# Designing a minibinder against SirA

The target is the sporulation inhibitor of replication protein SirA from Sinobaca.

Target sequence: MEDVKMIEEEHLQTADRYLLTELLVNTMEQDRSFFLEKTMKLGHFYQELFDVLILRIKQDLHDIKLSLKQQDIRLARSDEAYPGFIVYDIYCCGRHERLHLLKLNMKKRISELLRYYLLDDTSFFDIYYAFK

Starting minibinder: MKFKSPKEVVEFFLEAFEKGKLDGLVKENDSIRPKPPDEMEEGEKPDFFSSYYDEDENKVYIRAFKKGKFYLYIVALEKEN

Computed backbone of the complex, before any changes:
Amino acid sequence: MEDVKMIEEEHLQTADRYLLTELLVNTMEQDRSFFLEKTMKLGHFYQELFDVLILRIKQDLHDIKLSLKQQDIRLARSDEAYPGFIVYDIYCCGRHERLHLLKLNMKKRISELLRYYLLDDTSFFDIYYAFK
Amino acid sequence: MKFKSPKEVVEFFLEAFEKGKLDGLVKENDSIRPKPPDEMEEGEKPDFFSSYYDEDENKVYIRAFKKGKFYLYIVALEKEN
């Protein structure tokens, strides 16, 4: 019998997907203002494309948030900090753990997630998660 | 190295994972028990890891995630008298 005190692997993965998707949205919202720089000839068009993607990603984020609630997963940003990681407290089904996300590869991960939304490339989920 | 608190364990793994040097550091430390058969290779960095402290056992469980796999490390703590 496995130790029932630890959060299930599937729930840790769902939490990571939520946090990564939230970071992608926030990053895109911050970056969209740079399309208005005067060296960019089609900047307002690029903003329009970004806004369409952001809307689609936010729809998925909403669905993931409902999944967290349905699975009784709660996340809270931890006050403890280490410069290379983002730390959350994760609670599920009466269990509690700390979740540490490596900052070093976050740009790569959100870029690959963005590729999924842009190109319908589902390989992201096959590489990073064991969802079925 | 001997660990006296869950915080020391987490800080050790944070540094080791950030630098990709876990395999060498684990071999030097008898308090860390990787669970076979899957250990992270030297140079690999997890996308995330979780930490859990079991007060009854006085052990810290570290689960690192990379490319669809979880890697488990169990760390026994020393208790002060």
């Amino acid at each position: 019998m496995e130790d029932v005190k630890m959060i299930e692997e599937e729930h840790l993965q769902t939490a990571d997907r939520y946090l990564l998707t939230e970071l992608l949205v926030n990053t895109m919202e911050q970056d969209r203002s740079f399309f208005l720089e005067k060296t960019m000839k089609l900047g307002h068009f690029y903003q329009e494309l970004f806004d369409v993607l952001i809307l689609r990603i936010k729809q998925d984020l909403h669905d993931i948030k409902l999944s967290l609630k349905q699975q009784d997963i709660r996340l809270a940003r931890s006050d403890e900090a280490y410069p290379g990681f983002i730390v959350y407290d994760i609670y599920c089904c009466g269990r509690h753990e700390r979740l540490h996300l490596l900052k070093l590869n976050m740009k790569k991960r959100i870029s690959e997630l963005l590729r999924y939304y842009l190109l319908d490339d589902t390989s992201f989920f096959d590489i990073y998660y064991a969802f079925k | 190295m001997k660990f006296k608190s869950p915080k020391e364990v987490v800080e050790f793994f944070l540094e080791a994972f950030e630098k990709g040097k876990l395999d060498g550091l684990v071999k030097e430390n008898d308090s860390i028990r990787p669970k076979p058969p899957d250990e992270m290779e030297e140079g690999e960095k997890p996308d995330f890891f979780s930490s859990y402290y079991d007060e009854d056992e006085n052990k810290v469980y570290i689960r690192a995630f990379k490319k669809g796999k979880f890697y488990l490390y169990i760390v026994a703590l020393e208790k002060e008298n």

Structures and binding changes alike come from a computational model that scores predicted interfaces; nothing here is measured.

## The first helix and the face of the sheet

What does L14Q/R63K do to the starting design? Computed binding goes up, and this variant becomes the template, the best design so far, on which further trials build. In the binder's first helix, L14 lies against target Y82, F85 and H100. Glutamine stays beside the two aromatics and uses its amide to hydrogen-bond with H100. On the binder's third strand, K63 preserves the arginine's contact with target M6, hydrogen bond to the I7 backbone and salt bridge to E97, and also reaches L12. Either substitution could account for the gain.

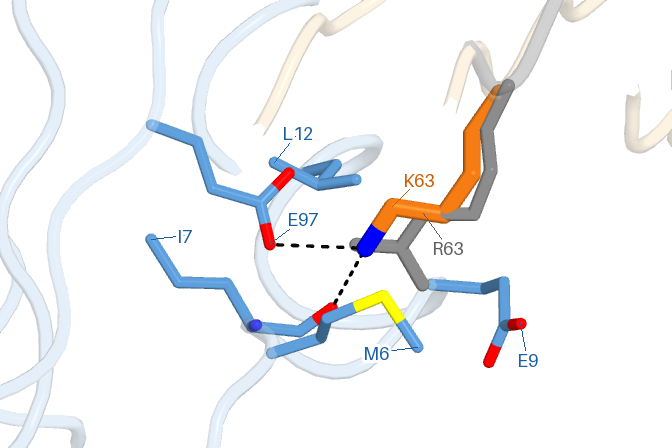
R63K near target M6, I7, L12 and E97, with the old side chain in gray, the new one in orange and the target in blue. In every panel, a dashed line is a polar contact in that particular model; the text follows the consensus of the predictions, so the two can differ.

How does F49Y/F65I/K67A fare? The predicted effect is strongly negative, and the model cannot place the binder reliably. In the template, F49 on the second strand rests against target F85 and H100, F65 on the third covers E9, L12 and Q13, and loop residue K67 lies along I127 and Y128. An added hydroxyl, a lost ring or a shortened side chain could each disturb the fit.

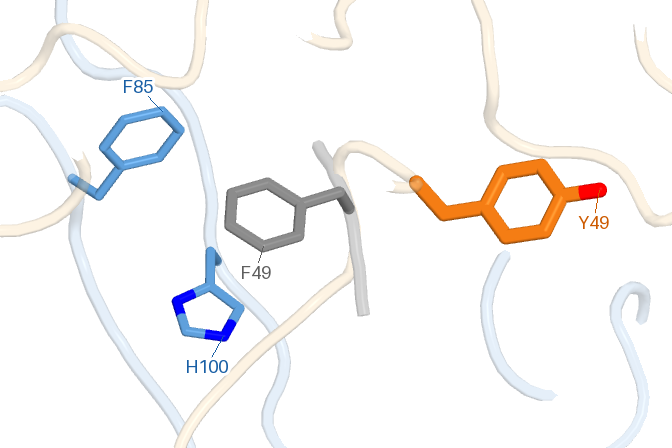
F49Y laid onto the template's pose, beside target F85 and H100.

What happens with P46G/F65M? Computed binding drops sharply, again without a trustworthy pose. Binder P46 only grazes target L102 and N105, but glycine may loosen the loop leading into the second strand. Methionine, though hydrophobic, lacks the flat face that F65 presents to the target helix around L12.

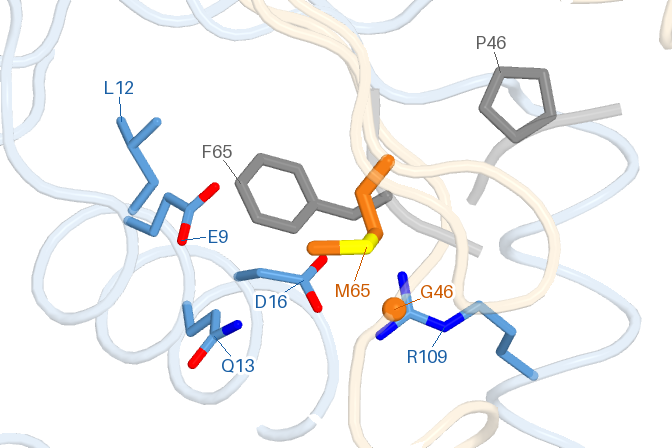
F65M and P46G, with target E9, L12, Q13, D16 and R109.

## The edges of the interface

What comes of E15S/F70N? It is far inferior by the score, and no dependable complex emerges. Binder E15 merely brushes target Y82, while F70 on the fourth strand leans on E9. Serine favors helices less than glutamate, and asparagine removes an aromatic surface, but these modest contacts do not explain so large a loss.

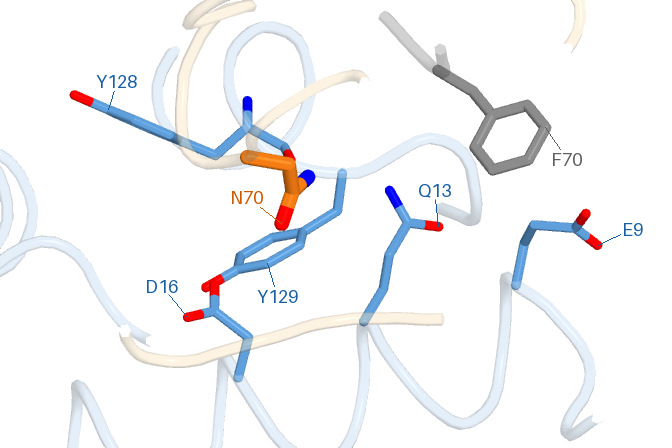
F70N laid onto the template's pose, near target E9, Q13, D16, Y128 and Y129.

How does G24K/K45R/Y52V compare? The combination is computed to be favorable and becomes the template, carrying Q14 and K63 forward. Binder position 24, in the second helix, has no lasting target contact before or after. Loop residue R45 lies across target L102 and L104, as the lysine did. On the second strand, V52 gives up the tyrosine's contacts with K5 and M6 but keeps E97, and binder F70 picks up target F131. Valine suits strands and lysine suits helices better than glycine does, so a steadier binder fold is one possible explanation.

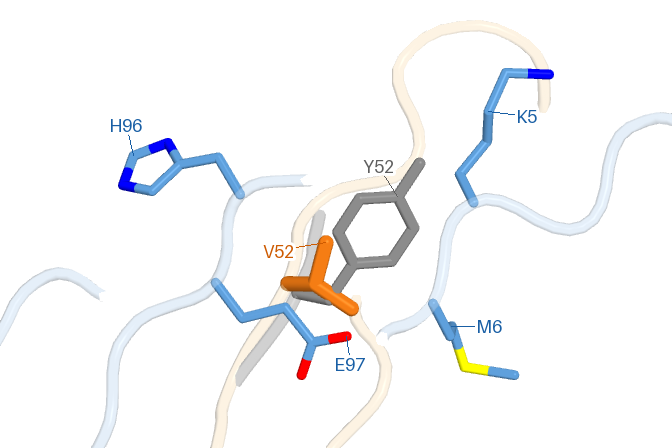
Y52V beside target K5, M6, H96 and E97.

## Around the target's Y82 and F85

What is the effect of Q14R/E44D/D56E? Computed binding goes down. Binder R14 still lies against target Y82 and F85, but the glutamine's hydrogen bond to H100 is gone. Loop positions 44 and 56 make no persistent contact in either form, which leaves the arginine as the likeliest cause.

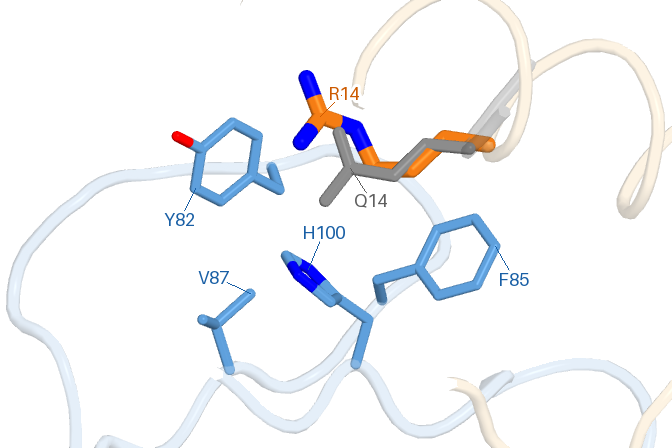
Q14R among target Y82, F85, V87 and H100.

And Q14R/E44D/E55P? This trial is markedly inferior by the score. R14 again lacks the H100 bond, and binder D47 trades its hydrogen bonds with target N105 and R109 for a salt bridge to R109. Positions 44 and 55 stay clear of the target. Proline might strain its loop, though the contacts leave the size of the drop unexplained.

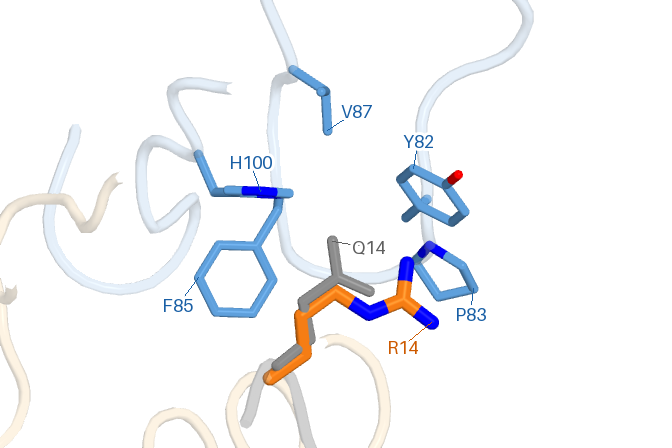
Q14R with target Y82, P83, F85, V87 and H100.

Where does Q14R/E55P/E80L land? The predicted effect is negative. Here R14 keeps the H100 bond and adds a salt bridge to the target's E80, while the binder's own loop positions 55 and 80 stay out of the interface. Loss of the H100 bond therefore cannot be the whole story for arginine. Its length and charge may suit this aromatic patch less well than a neutral amide.

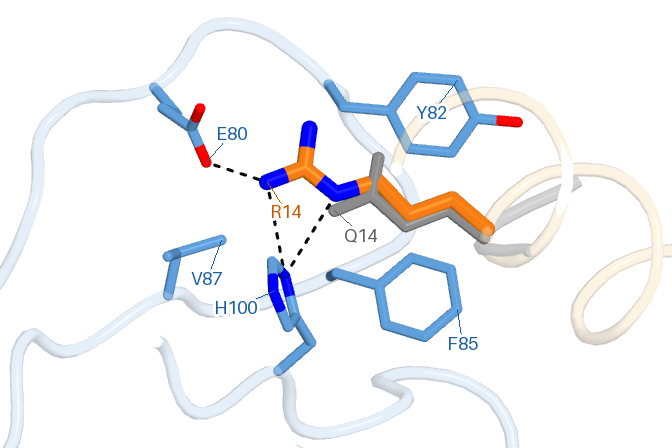
Q14R with target E80, Y82, F85, V87 and H100.

What does Q14N/D47S/F65M bring? It is computed to be unfavorable. The shorter N14 bonds to the target's P83 backbone instead of H100. On the binder's second strand, S47 retains the backbone pairing with L102 but loses the aspartate's hydrogen bonds to N105 and R109 and its contact with Y128. M65 touches only Q13, where phenylalanine also covers E9, L12 and F131. Each site gives something up, so the cost cannot be assigned.

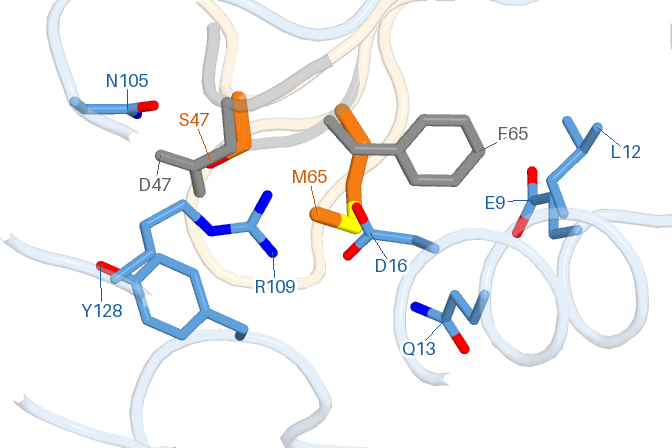
D47S and F65M, with target E9, L12, Q13, N105, R109 and Y128.

What follows from F17E/E18A/F70E? Computed binding stays about level, and the template stands. In the binder's first helix, E17 settles against target F85 and L102, where phenylalanine only skimmed F85, and A18 remains marginal. E70 loses the ring's contacts and sits near the like-charged target E9, while binder D47 loses its bonds to L102 and N105. Gains and losses may cancel, but a ring at 70 appears dispensable in this setting.

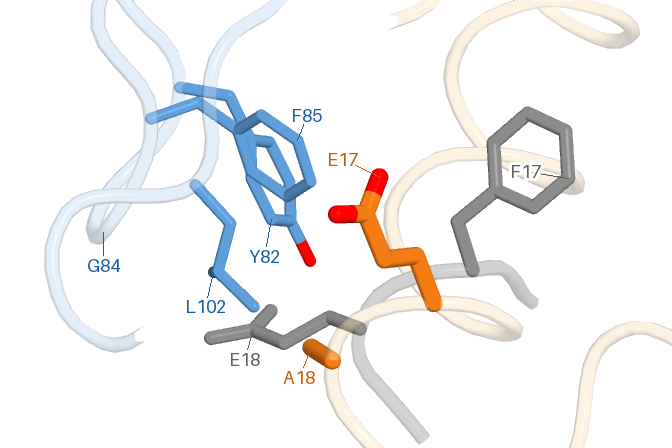
E18A and F17E near target Y82, G84, F85 and L102.

How does Q14E/E18R/Y61E turn out? The predicted effect is heavily negative, with the binder's placement uncertain. E14 puts a negative charge beside target Y82 and F85, R18 reverses a charge at the rim, and E61 removes the third-strand ring that meets M6. Charges at previously neutral contact sites could be costly, but none is tested separately.

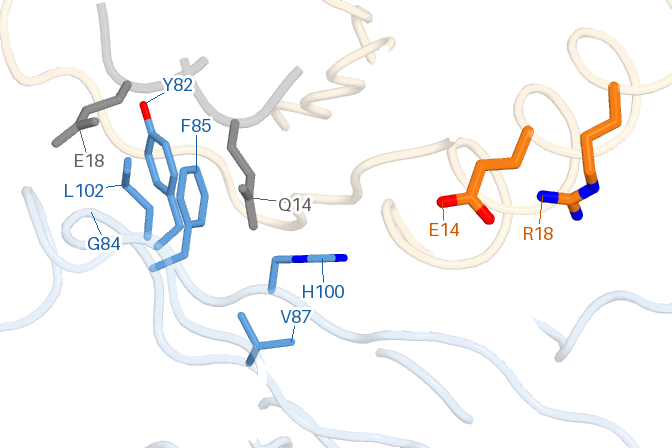
Q14E and E18R laid onto the template's pose, near target Y82, F85, H100 and L102.

What about Q14R/E44D alone? Computed binding falls. R14 stays against target Y82 and F85 without bonding to H100, and binder F70 loses F131. Since D44 is a conservative substitution away from the target, suspicion again rests on the arginine.

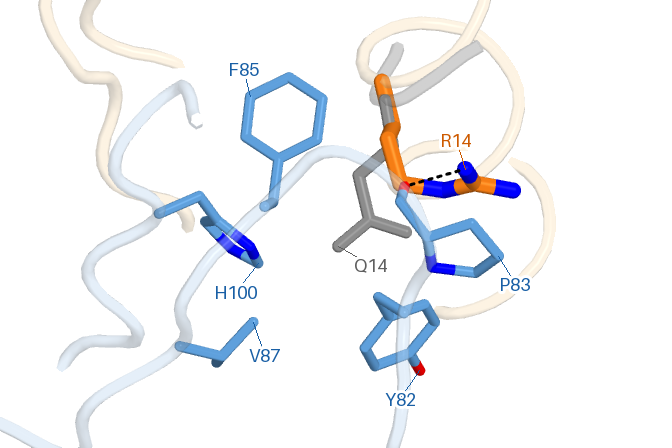
Q14R beside target Y82, P83, F85, V87 and H100.

## The paired strand and its surroundings

What does R45L/S51K/F65S do? It is computed to be highly unfavorable. L45 maintains the contacts with target L102 and L104. K51 keeps the binder's second strand paired with the R98 backbone but forfeits the serine's hydrogen bond to H100. S65 no longer makes steady contact with the target. The losses at 51 and 65 are the more plausible causes.

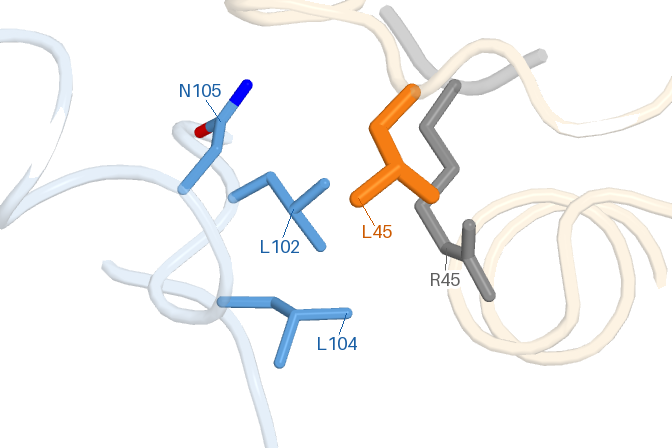
R45L next to target L102, L104 and N105.

How does Q14R/E55P perform? It is inferior by the score. R14 both bonds to target H100 and forms a salt bridge with target E80, P55 remains outside the interface, and binder F70 loses F131. An extra salt bridge does not guarantee better predicted binding, perhaps because ordering and desolvating a long charged side chain has a price.

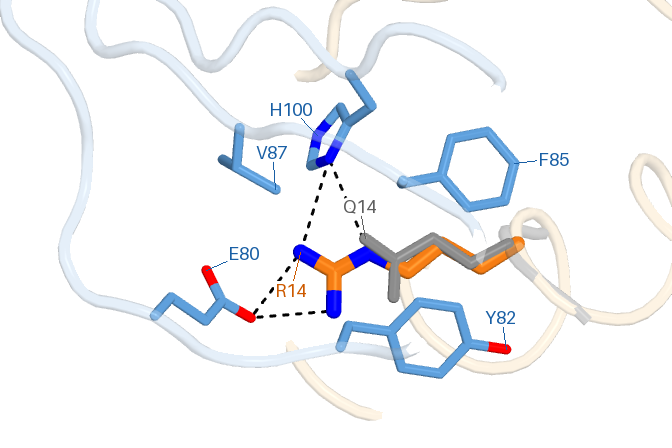
Q14R near target E80, Y82, F85, V87 and H100.

What results from Q14R/F17L? Computed binding declines. R14 retains the H100 bond, and L17 sits more closely on target F85 than phenylalanine does, but binder D47 loses a hydrogen bond with R109. Arginine at 14 is never tested alone, yet it accompanies a predicted loss whatever its partners.

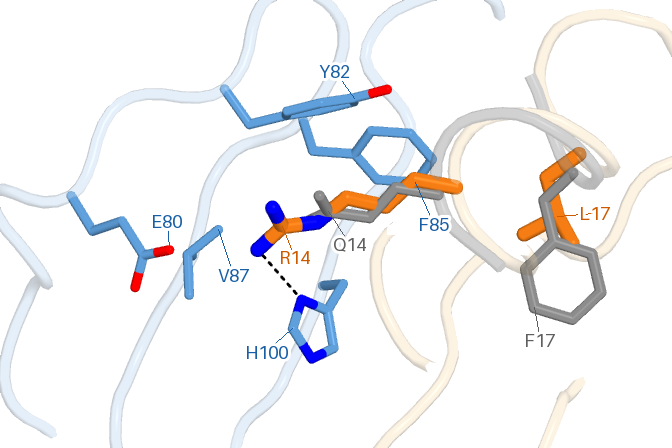
Q14R and F17L, with target E80, Y82, F85, V87 and H100.

What is the outcome of K21E/E42D? The score is essentially unchanged, and the template is kept. Neither position 21 in the binder's second helix nor 42 in a loop engages the target steadily, which probably explains the tolerance. Binder F70 loses F131 here too, so that contact seems to matter little.

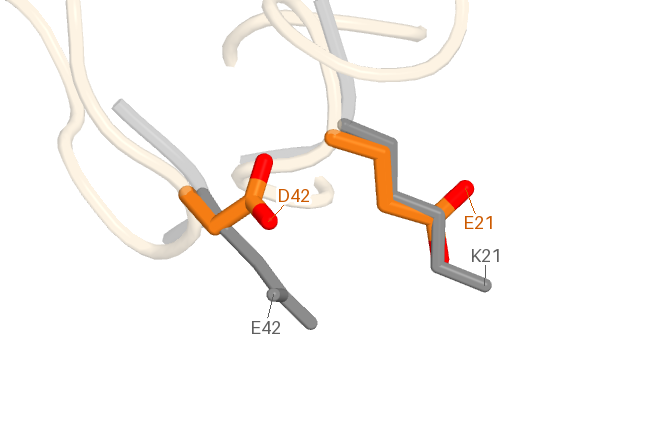
K21E and E42D, with no target residue close enough to draw.

What happens with D47Y/F49N? Computed binding plunges, and the model finds no convincing arrangement. Both positions lie on the binder strand that pairs with target H100 and L102. Tyrosine brings bulk where aspartate bonds to N105 and R109, and asparagine removes the ring beside F85 and H100. Either could unsettle the pairing.

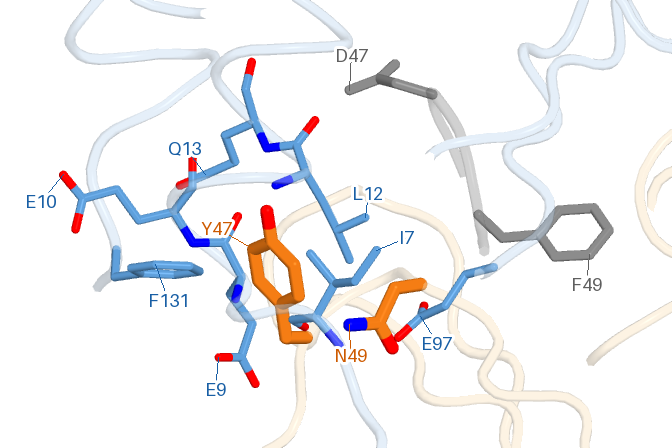
D47Y and F49N laid onto the template's pose, with target residues including E9, L12, Q13 and E97.

How does E15F/F48K/F65T fare? The predicted effect is severely negative. Binder F15 finds no stable contact. On the second strand, F48 sits among target L12, Q13, D16, L99 and L101; lysine loses L12 and Q13 and brings a positive charge near R109. T65 holds only F131. Removing both rings uncovers target L12, a likely reason for the drop.

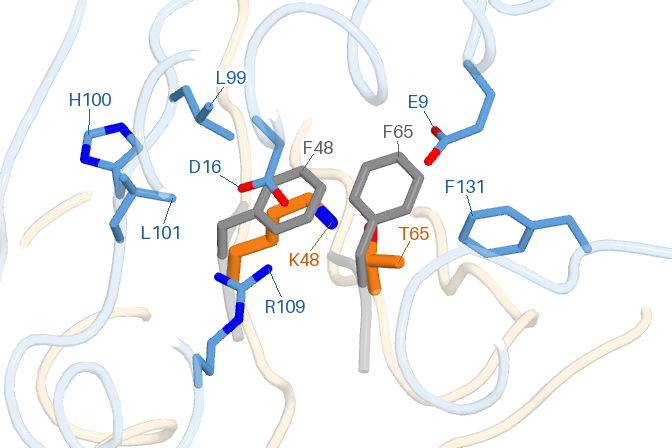
F48K and F65T, with target E9, D16, L99, L101, R109 and F131.

## What the predictions favor

The best design overall is L14Q/G24K/K45R/Y52V/R63K, with a confidently modelled interface and better computed binding than the start.

Final sequence: MKFKSPKEVVEFFQEAFEKGKLDKLVKENDSIRPKPPDEMEEGERPDFFSSVYDEDENKVYIKAFKKGKFYLYIVALEKEN

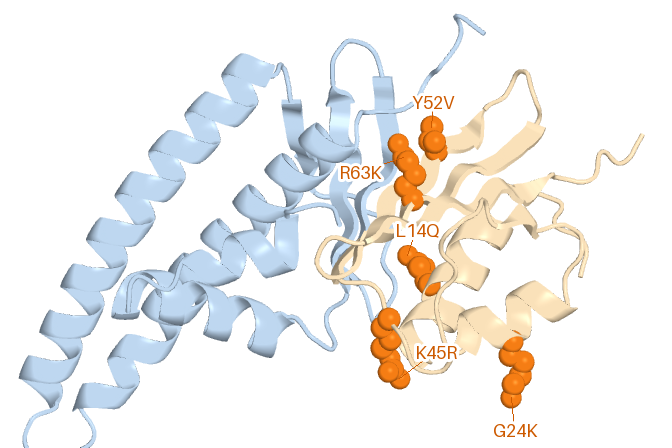
The final complex, with the target in pale blue, the binder in pale orange and side chains that differ from the start as orange spheres.

The predictions favor a binder strand, residues 47 to 51, that pairs backbone to backbone with target R98, H100 and L102. Its side chains are aspartate at 47 toward N105 and R109, phenylalanine at 48 against L12, L99 and L101, phenylalanine at 49 against F85 and H100, and small serines at 50 and 51 bonding to E97 and H100.

Around that strand, they favor phenylalanine at 65 over the target helix at L12, a neutral glutamine at 14 that reaches H100, and a positive side chain at 63 for E97. R45 covers L102 and L104, Y61 meets M6, and valine suffices at 52.

The substitutions to avoid are those that accompany predicted losses: a charged or shorter residue at 14, replacement of the rings at 48, 49 or 65, and changes to D47 or S51. Binder positions 17, 18, 21, 42 and 70 look more tolerant, though this may depend on the replacement. Because every trial combines substitutions, each of these preferences is an inference.